Researcher: The target is dihydroneopterin aldolase from Hyphomicrobiales: MNVTRTVIVRNLSIPISIGVHEHEKHGPQRLLVSVEAEIEPAGRADDRLDTTLDYDLICDFIRAQARQPHVELQETVARRVLDFTLGLPGVVKVMVETRKPDVFDDCDYVGSRLSAKVTK

The starting binder is a nanobody: EVQLVESGGGLVQPGGSLRLSCVGSGRTDNILFSGWYRQAPGQEPEFLARINNFDYIIYADSVKGRFTISRDLAKSTVYLQMDYLKPEDTAVYYCNAVSSEELEFAWGQGTQVTVSS

Predicted complex (target, then binder):
Amino acid sequence: MNVTRTVIVRNLSIPISIGVHEHEKHGPQRLLVSVEAEIEPAGRADDRLDTTLDYDLICDFIRAQARQPHVELQETVARRVLDFTLGLPGVVKVMVETRKPDVFDDCDYVGSRLSAKVTK
Amino acid sequence: EVQLVESGGGLVQPGGSLRLSCVGSGRTDNILFSGWYRQAPGQEPEFLARINNFDYIIYADSVKGRFTISRDLAKSTVYLQMDYLKPEDTAVYYCNAVSSEELEFAWGQGTQVTVSS
């Protein structure tokens, strides 16, 4: 059986200094970060961390973005997370989505999504 | 495109050390990650180590504590320091890299490492 595996981080919230507008430069705002990382079929999996992608690595990297200097665009954060995740062993496809949920009263969020696949 | 050339292989006694180099040329500005693999005759390639452009490093359990990956961005070079070498480390060693522009593995030609009395 050839089963595709995807490791998911959904809406991890970080306080981050982000945005192009002056009012956004006076303090952090919430950014929700989601990652889907598809790993190559490894034959069999068992109940061991070394047989799958460790999502703690992804979450720790996302949390580290909260300590970075101000960025203007969500795409900048999404690209950093994408590039980091693509470099993890076994990863073949990554989707990263960021959401600013606090920008407008009349929509749930404004966001950015990046996807990439590494070919052999 | 990125072109990679390994060097530093050779014959070494058990317990010895070697340092492999992987020099990149061409479009090396946007390398996402680089790594080392090895392949002994008749076997599948084995992952050894990887370093990404955030200096996050991962080692295979089989070499953890004995091998060290590093890079010098100014020289477009990735290194593999191999210590406490064993006969089981005998293989052809390959470096690889993925660039953000191509999202495809580039491979070097390989360098032979032989650990023998």
């Amino acid at each position: 059986m050839n089963v595709t595996r995807t490791v998911i981080v959904r809406n991890l919230s970080i306080p981050i200094s982000i945005g192009v507008h002056e009012h956004e430069k006076h303090g952090p705002q919430r950014l929700l970060v989601s990652v889907e990382a598809e790993i190559e079929p490894a034959g069999r999996a068992d109940d061991r961390l070394d047989t799958t992608l460790d999502y703690d690595l992804i979450c720790d990297f996302i949390r580290a973005q909260a300590r970075q200097p101000h960025v203007e665009l969500q795409e900048t954060v999404a690209r950093r997370v994408l590039d980091f995740t693509l470099g993890l062993p076994g990863v073949v496809k990554v989707m990263v989505e960021t959401r600013k949920p606090d920008v407008f009263d009349d929509c749930d969020y404004v966001g950015s999504r990046l996807s990439a696949k590494v070919t052999k | 495109e990125v072109q990679l050339v390994e060097s530093g292989g050779g014959l070494v006694q058990p317990g010895g050390s070697l340092r492999l180099s992987c020099v990149g040329s061409g479009r090396t500005d946007n390398i996402l990650f680089s790594g080392w693999y090895r392949q002994a005759p008749g076997q599948e390639p084995e992952f050894l180590a990887r370093i990404n452009n955030f200096d996050y490093i991962i080692y295979a359990d089989s070499v953890k504590g004995r091998f060290t990956i590093s890079r010098d961005l100014a020289k477009s070079t990735v290194y593999l320091q191999m210590d406490y070498l064993k006969p089981e480390d005998t293989a052809v060693y390959y470096c690889n890299a993925v660039s953000s522009e191509e999202l495809e593995f580039a491979w070097g030609q390989g360098t032979q490492v032989t650990v023998s009395s």

How does it sit?

Modeller: All structures and outcomes here are computed, with no experiment behind them. Numbering runs sequentially along each chain, without an antibody scheme. The binder's CDR1 and CDR2 cover a helical patch around target F61, D83, F84 and G87 and reach the L88–P89 loop. CDR3 pairs with a target strand at T119.

Researcher: Each step edits the parent, the best design so far. What about E to D at binder position 104?

Modeller: E104 only grazes target T119 and K120. The variant ranks far worse, with no reliable pose. Such light contacts don't explain that.

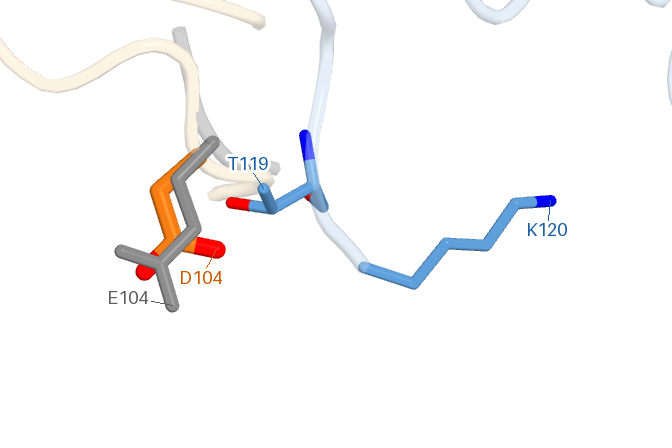
E to D at position 104 near target T119 and K120, with the old side chain gray, the new orange and target residues blue. Dashes in these pictures mark polar contacts in a single prediction; some don't hold up in repeat predictions, and the text doesn't count them.

Researcher: S to D at position 100?

Modeller: S100 brushes target R79. The predicted effect is neutral, so the parent stays. D100 forms a salt bridge with R79, but the cost of shedding water may cancel the gain.

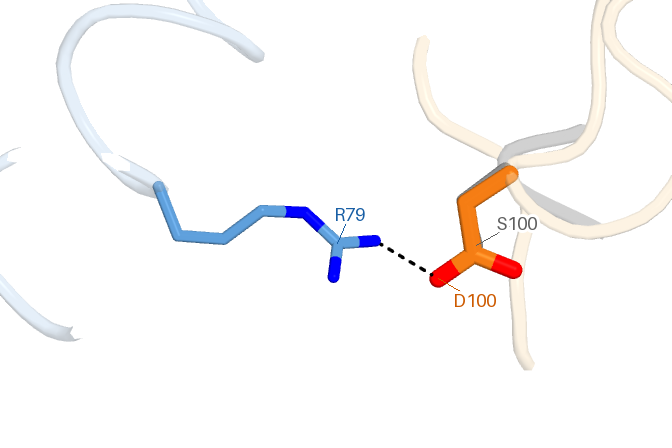
S to D at position 100, with target R79.

Researcher: L to K at position 103?

Modeller: L103 hydrogen-bonds to target T119, backbone to backbone. Computed binding drops sharply, and no dependable pose emerges. Lysine offers the same backbone, so the side chain evidently matters too.

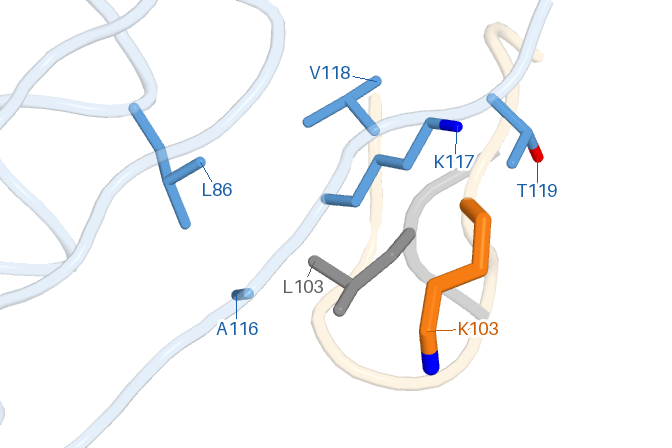
L to K at position 103, with target L86 and A116 to T119.

Researcher: What if L to H at position 32, F to Y at position 54 and I to V at position 58 come together?

Modeller: L32 touches target D83, F54 nestles among F61, R80, D83 and F84, and I58 meets L88 and P89. The predicted effect is strongly negative, with the placement uncertain. No single edit can be blamed.

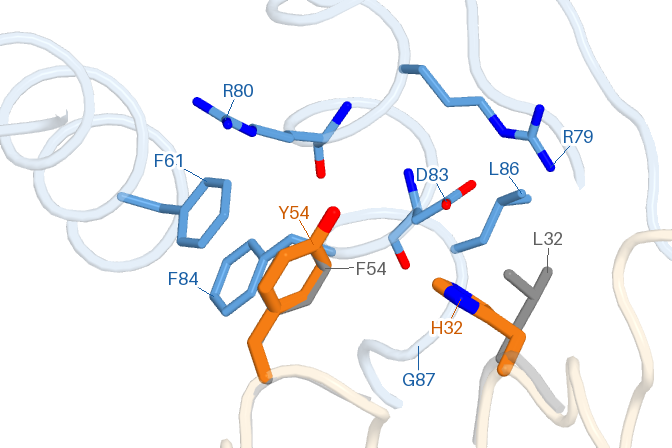
L to H at position 32 and F to Y at position 54, with target residues including F61, D83 and F84.

Researcher: And N to S at position 30, L to I at position 32 and I to L at position 57?

Modeller: Of these, only L32 has a steady contact, with target D83. The trio ranks better and becomes the parent. I32 reaches target L86 as well as D83, while the other two still make no lasting contact. The extra hydrophobic contact may help, but the credit can't be divided.

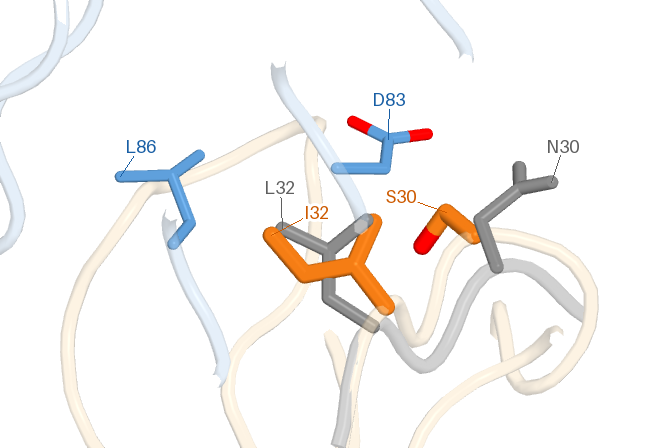
L to I at position 32 and N to S at position 30, with target D83 and L86.

Researcher: L to T at position 103?

Modeller: In this parent, L103 touches target A116 besides bonding to T119. Computed binding goes down a long way. T103 keeps that bond and adds one to the K117 backbone, but loses A116, and binder F54 loses target D83. A polar bond seemingly can't replace leucine's fit.

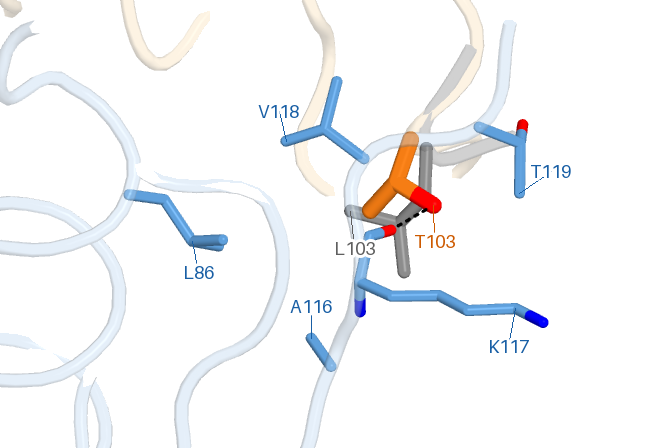
L to T at position 103, with target L86 and A116 to T119.

Researcher: Then L to I at position 103?

Modeller: It replaces the same leucine beside target A116 and T119, and ranks far worse. I103 touches more, including L86, K117 and V118. However, binder F54 loses target D83, binder V98 loses V118, and binder D61 nears the like-charged target D50. As with threonine, branching beside the backbone may disturb the wider fit.

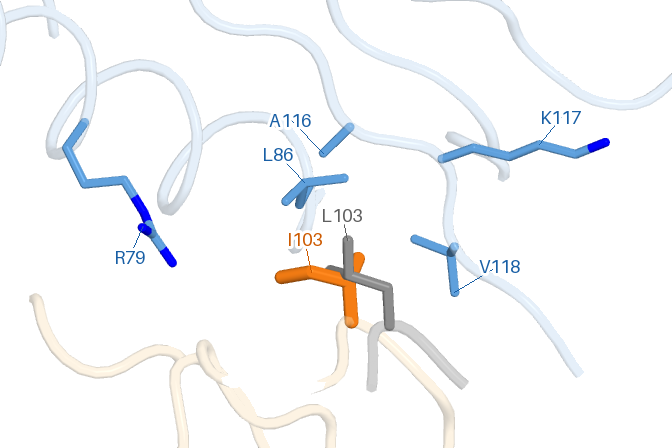
L to I at position 103, with target R79, L86 and A116 to V118.

Researcher: I to R at position 32?

Modeller: I32 rests against target D83 and L86. The predicted effect is large and negative, with no trustworthy pose. Despite the nearby acid, arginine is probably too long and polar for this spot.

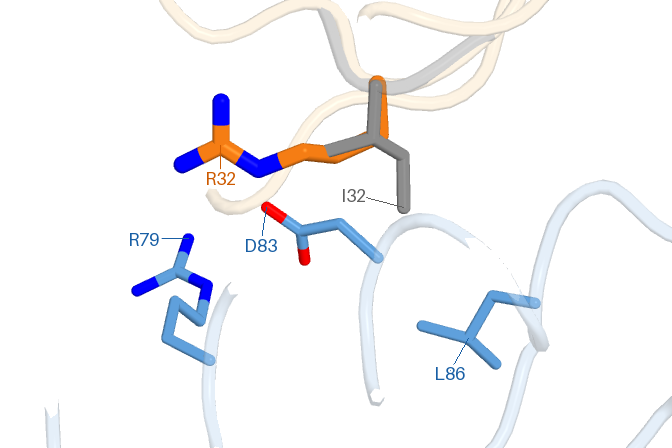
I to R at position 32, with target R79, D83 and L86.

Researcher: N to K at position 53?

Modeller: N53, in CDR2, has no stable contact with the target. Computed binding goes up, and the edit is carried forward. K53 lies against target D83 and forms a salt bridge with it, which apparently outweighs binder I32 losing L86.

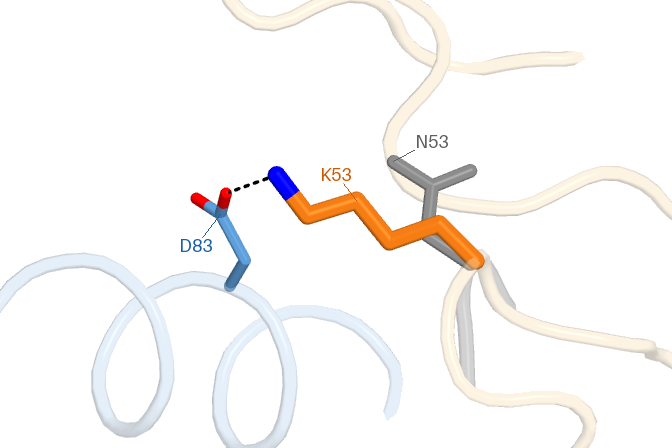
N to K at position 53, with target D83.

Researcher: Y to E at position 56?

Modeller: Y56 covers target L57, F84 and L88. This one ranks far worse. The nanobody adopts a different pose, with E56 touching P89 and hydrogen-bonding to the G90 backbone. A carboxylate likely suits the original hydrophobic patch poorly.

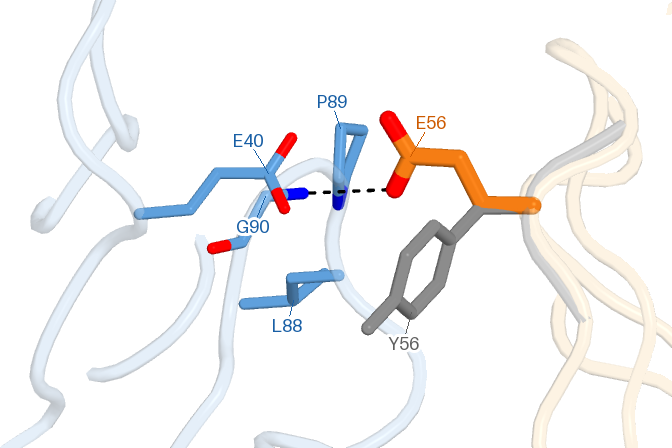
Y to E at position 56, with target E40, L88, P89 and G90.

Researcher: What about F to Y at position 54 alone?

Modeller: F54 sits among target F61, R80, D83 and F84. Computed binding falls steeply. Y54 keeps those neighbours and binder I32 regains L86, but binder R50 loses its hydrogen bond to the G87 backbone. The hydroxyl may be hard to accommodate without nudging the interface.

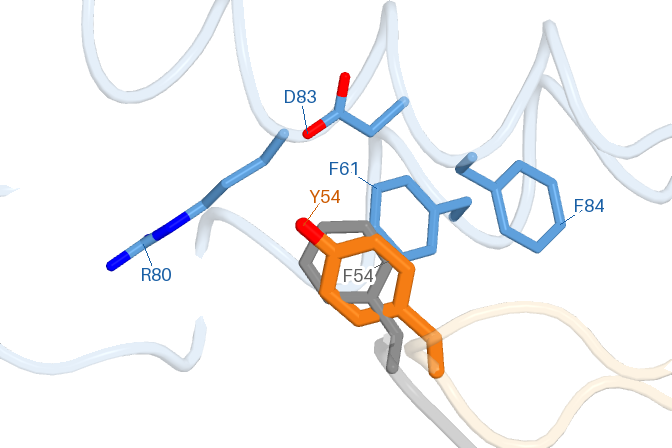
F to Y at position 54, with target F61, R80, D83 and F84.

Researcher: I to L at position 32, F to L at position 33 and E to V at position 104?

Modeller: I32 touches target D83, F33 lies over L86 and G87, and E104 skims T119. Together they rank far worse and give no settled pose. Losing the flat ring over glycine could matter, but that edit isn't isolated.

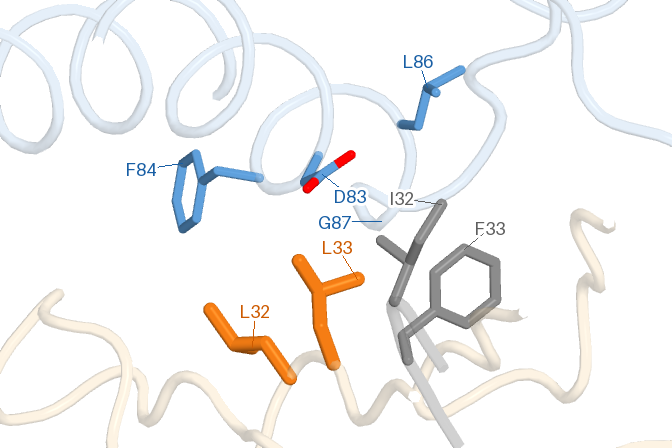
I to L at position 32 and F to L at position 33, with target D83, F84, L86 and G87.

Researcher: E to L at position 104?

Modeller: E104 has just that faint contact with target T119. The predicted effect is heavily negative. The pose shifts, L104 meets target Q68, and binder R50 loses its bond to G87. Glutamate may help hold CDR3 in shape, though the contacts don't show how.

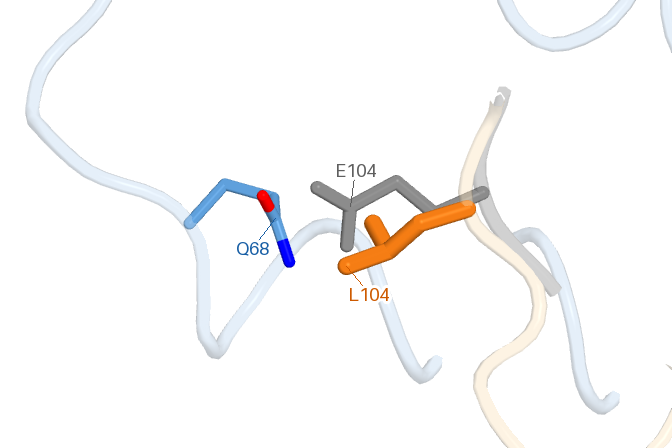
E to L at position 104, with target Q68.

Researcher: Y to I at position 56?

Modeller: The tyrosine spans target L57, F84 and L88. With isoleucine, computed binding goes far down and the pose is unresolved. Hydrophobicity alone seems insufficient without the ring's reach.

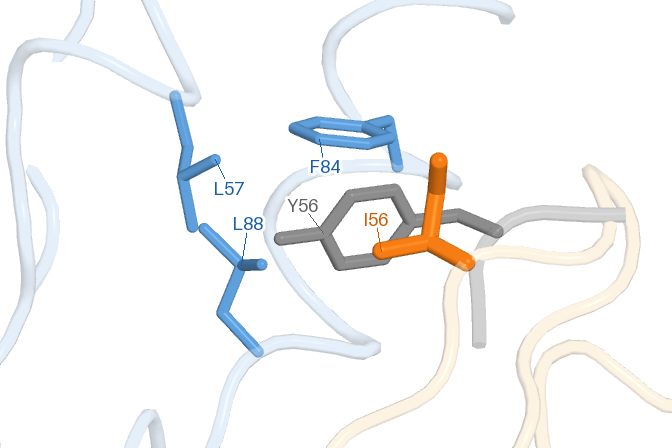
Y to I at position 56, with target L57, F84 and L88.

Researcher: K to S at position 53?

Modeller: K53 holds the salt bridge to target D83. Serine ranks much worse. It makes no steady contact, which supports the idea that lysine's length and charge matter.

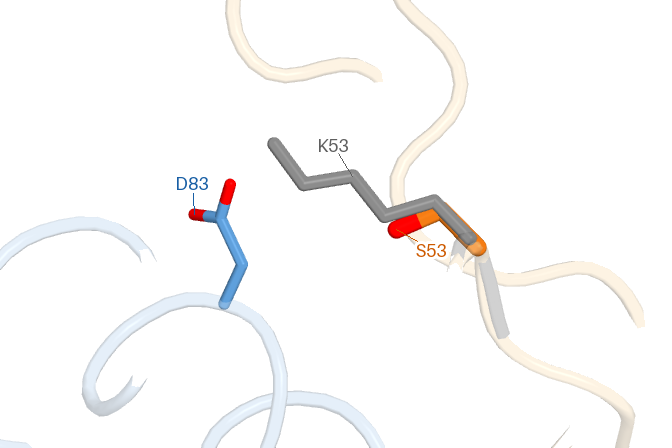
K to S at position 53, with target D83.

Researcher: I to F at position 58?

Modeller: I58 leans on target L88 and P89. The predicted effect is positive, making this the parent. F58 keeps both contacts. Binder F47, in the framework, now reaches P89, binder I32 regains L86, and binder Y56 trades target L57 for F61. The larger ring plausibly seats the whole hydrophobic face more snugly.

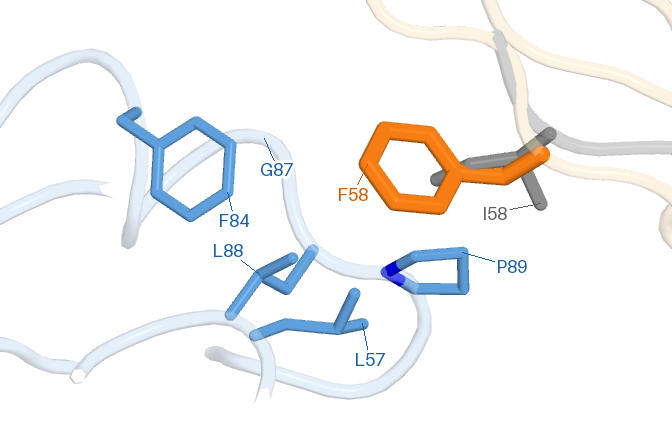
I to F at position 58, with target L57, F84, G87, L88 and P89.

Researcher: K to E at position 53?

Modeller: K53 is still paired with target D83. Computed binding plunges, and no convincing pose remains. Glutamate presumably turns an attraction into repulsion between two acids.

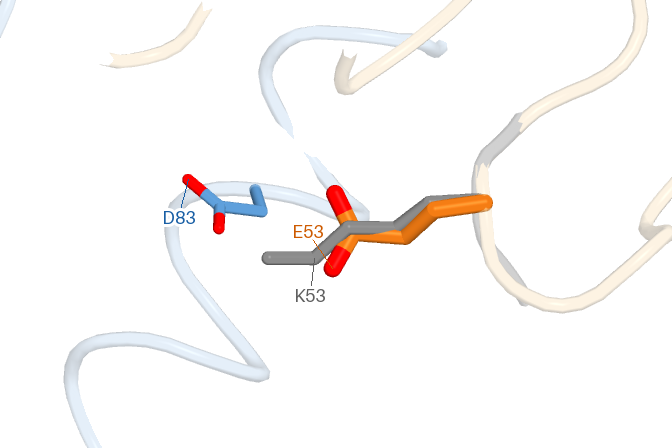
K to E at position 53, with target D83.

Researcher: D to S at position 29, F to E at position 54 and L to I at position 57?

Modeller: Binder D29 and L57 make no lasting contact, while F54 fills its site by target F61, R80, D83 and F84. The combination ranks far worse, without a credible pose. A charge replacing that ring is the likely cause, though the edits aren't separated.

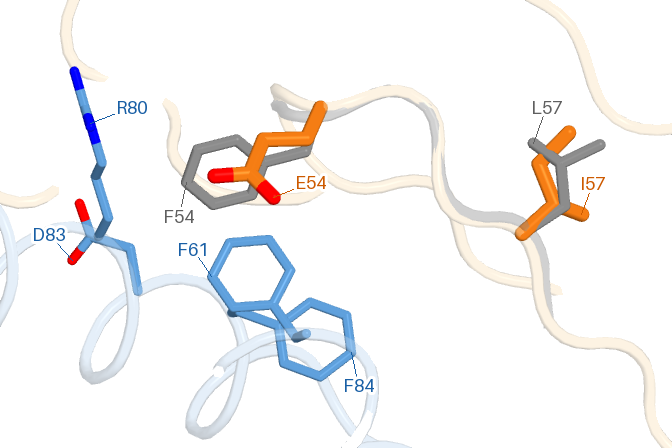
F to E at position 54 and L to I at position 57, with target F61, R80, D83 and F84.

Researcher: Y to W at position 56?

Modeller: Y56 now lies against target F61 and F84. The predicted effect is severely negative, and the placement is unreliable. Tryptophan may be too bulky, suggesting that this site needs tyrosine's particular shape.

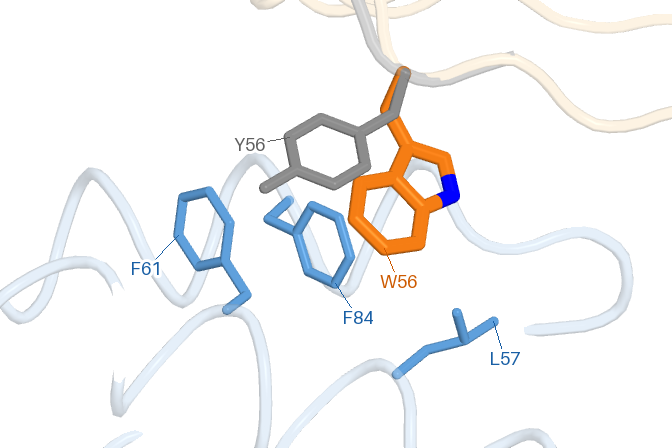
Y to W at position 56, with target L57, F61 and F84.

Researcher: Which design is best overall?

Modeller: The one carrying S30, I32, K53, L57 and F58: EVQLVESGGGLVQPGGSLRLSCVGSGRTDSIIFSGWYRQAPGQEPEFLARINKFDYLFYADSVKGRFTISRDLAKSTVYLQMDYLKPEDTAVYYCNAVSSEELEFAWGQGTQVTVSS

It ranks far better than the start, with a confidently predicted interface.

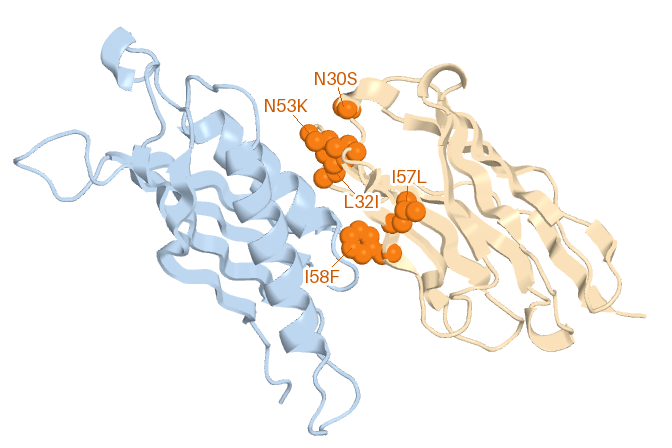
The final complex, with the target pale blue, the binder pale orange and side chains that differ from the start as orange spheres.

Researcher: What does this target want from a binder?

Modeller: The predictions favor well-fitted rings across its hydrophobic face: binder F54 and Y56 against target F61 and F84, F33 over L86 and G87, and F58 on L88 and P89, joined by F47. Target D83 favors lysine at binder position 53, with a compact hydrophobic residue at 32. Binder R50 bonds to the G87 backbone. In CDR3, L103 and F105 pair with the target's T119 backbone, while V98 and F105 cover V118.

The predictions disfavor an acid or serine at 53, arginine at 32, and even close substitutes for F54, Y56, L103 or the lightly contacting E104. An added contact or salt bridge is no guarantee of a better rank, especially if the surrounding fit suffers.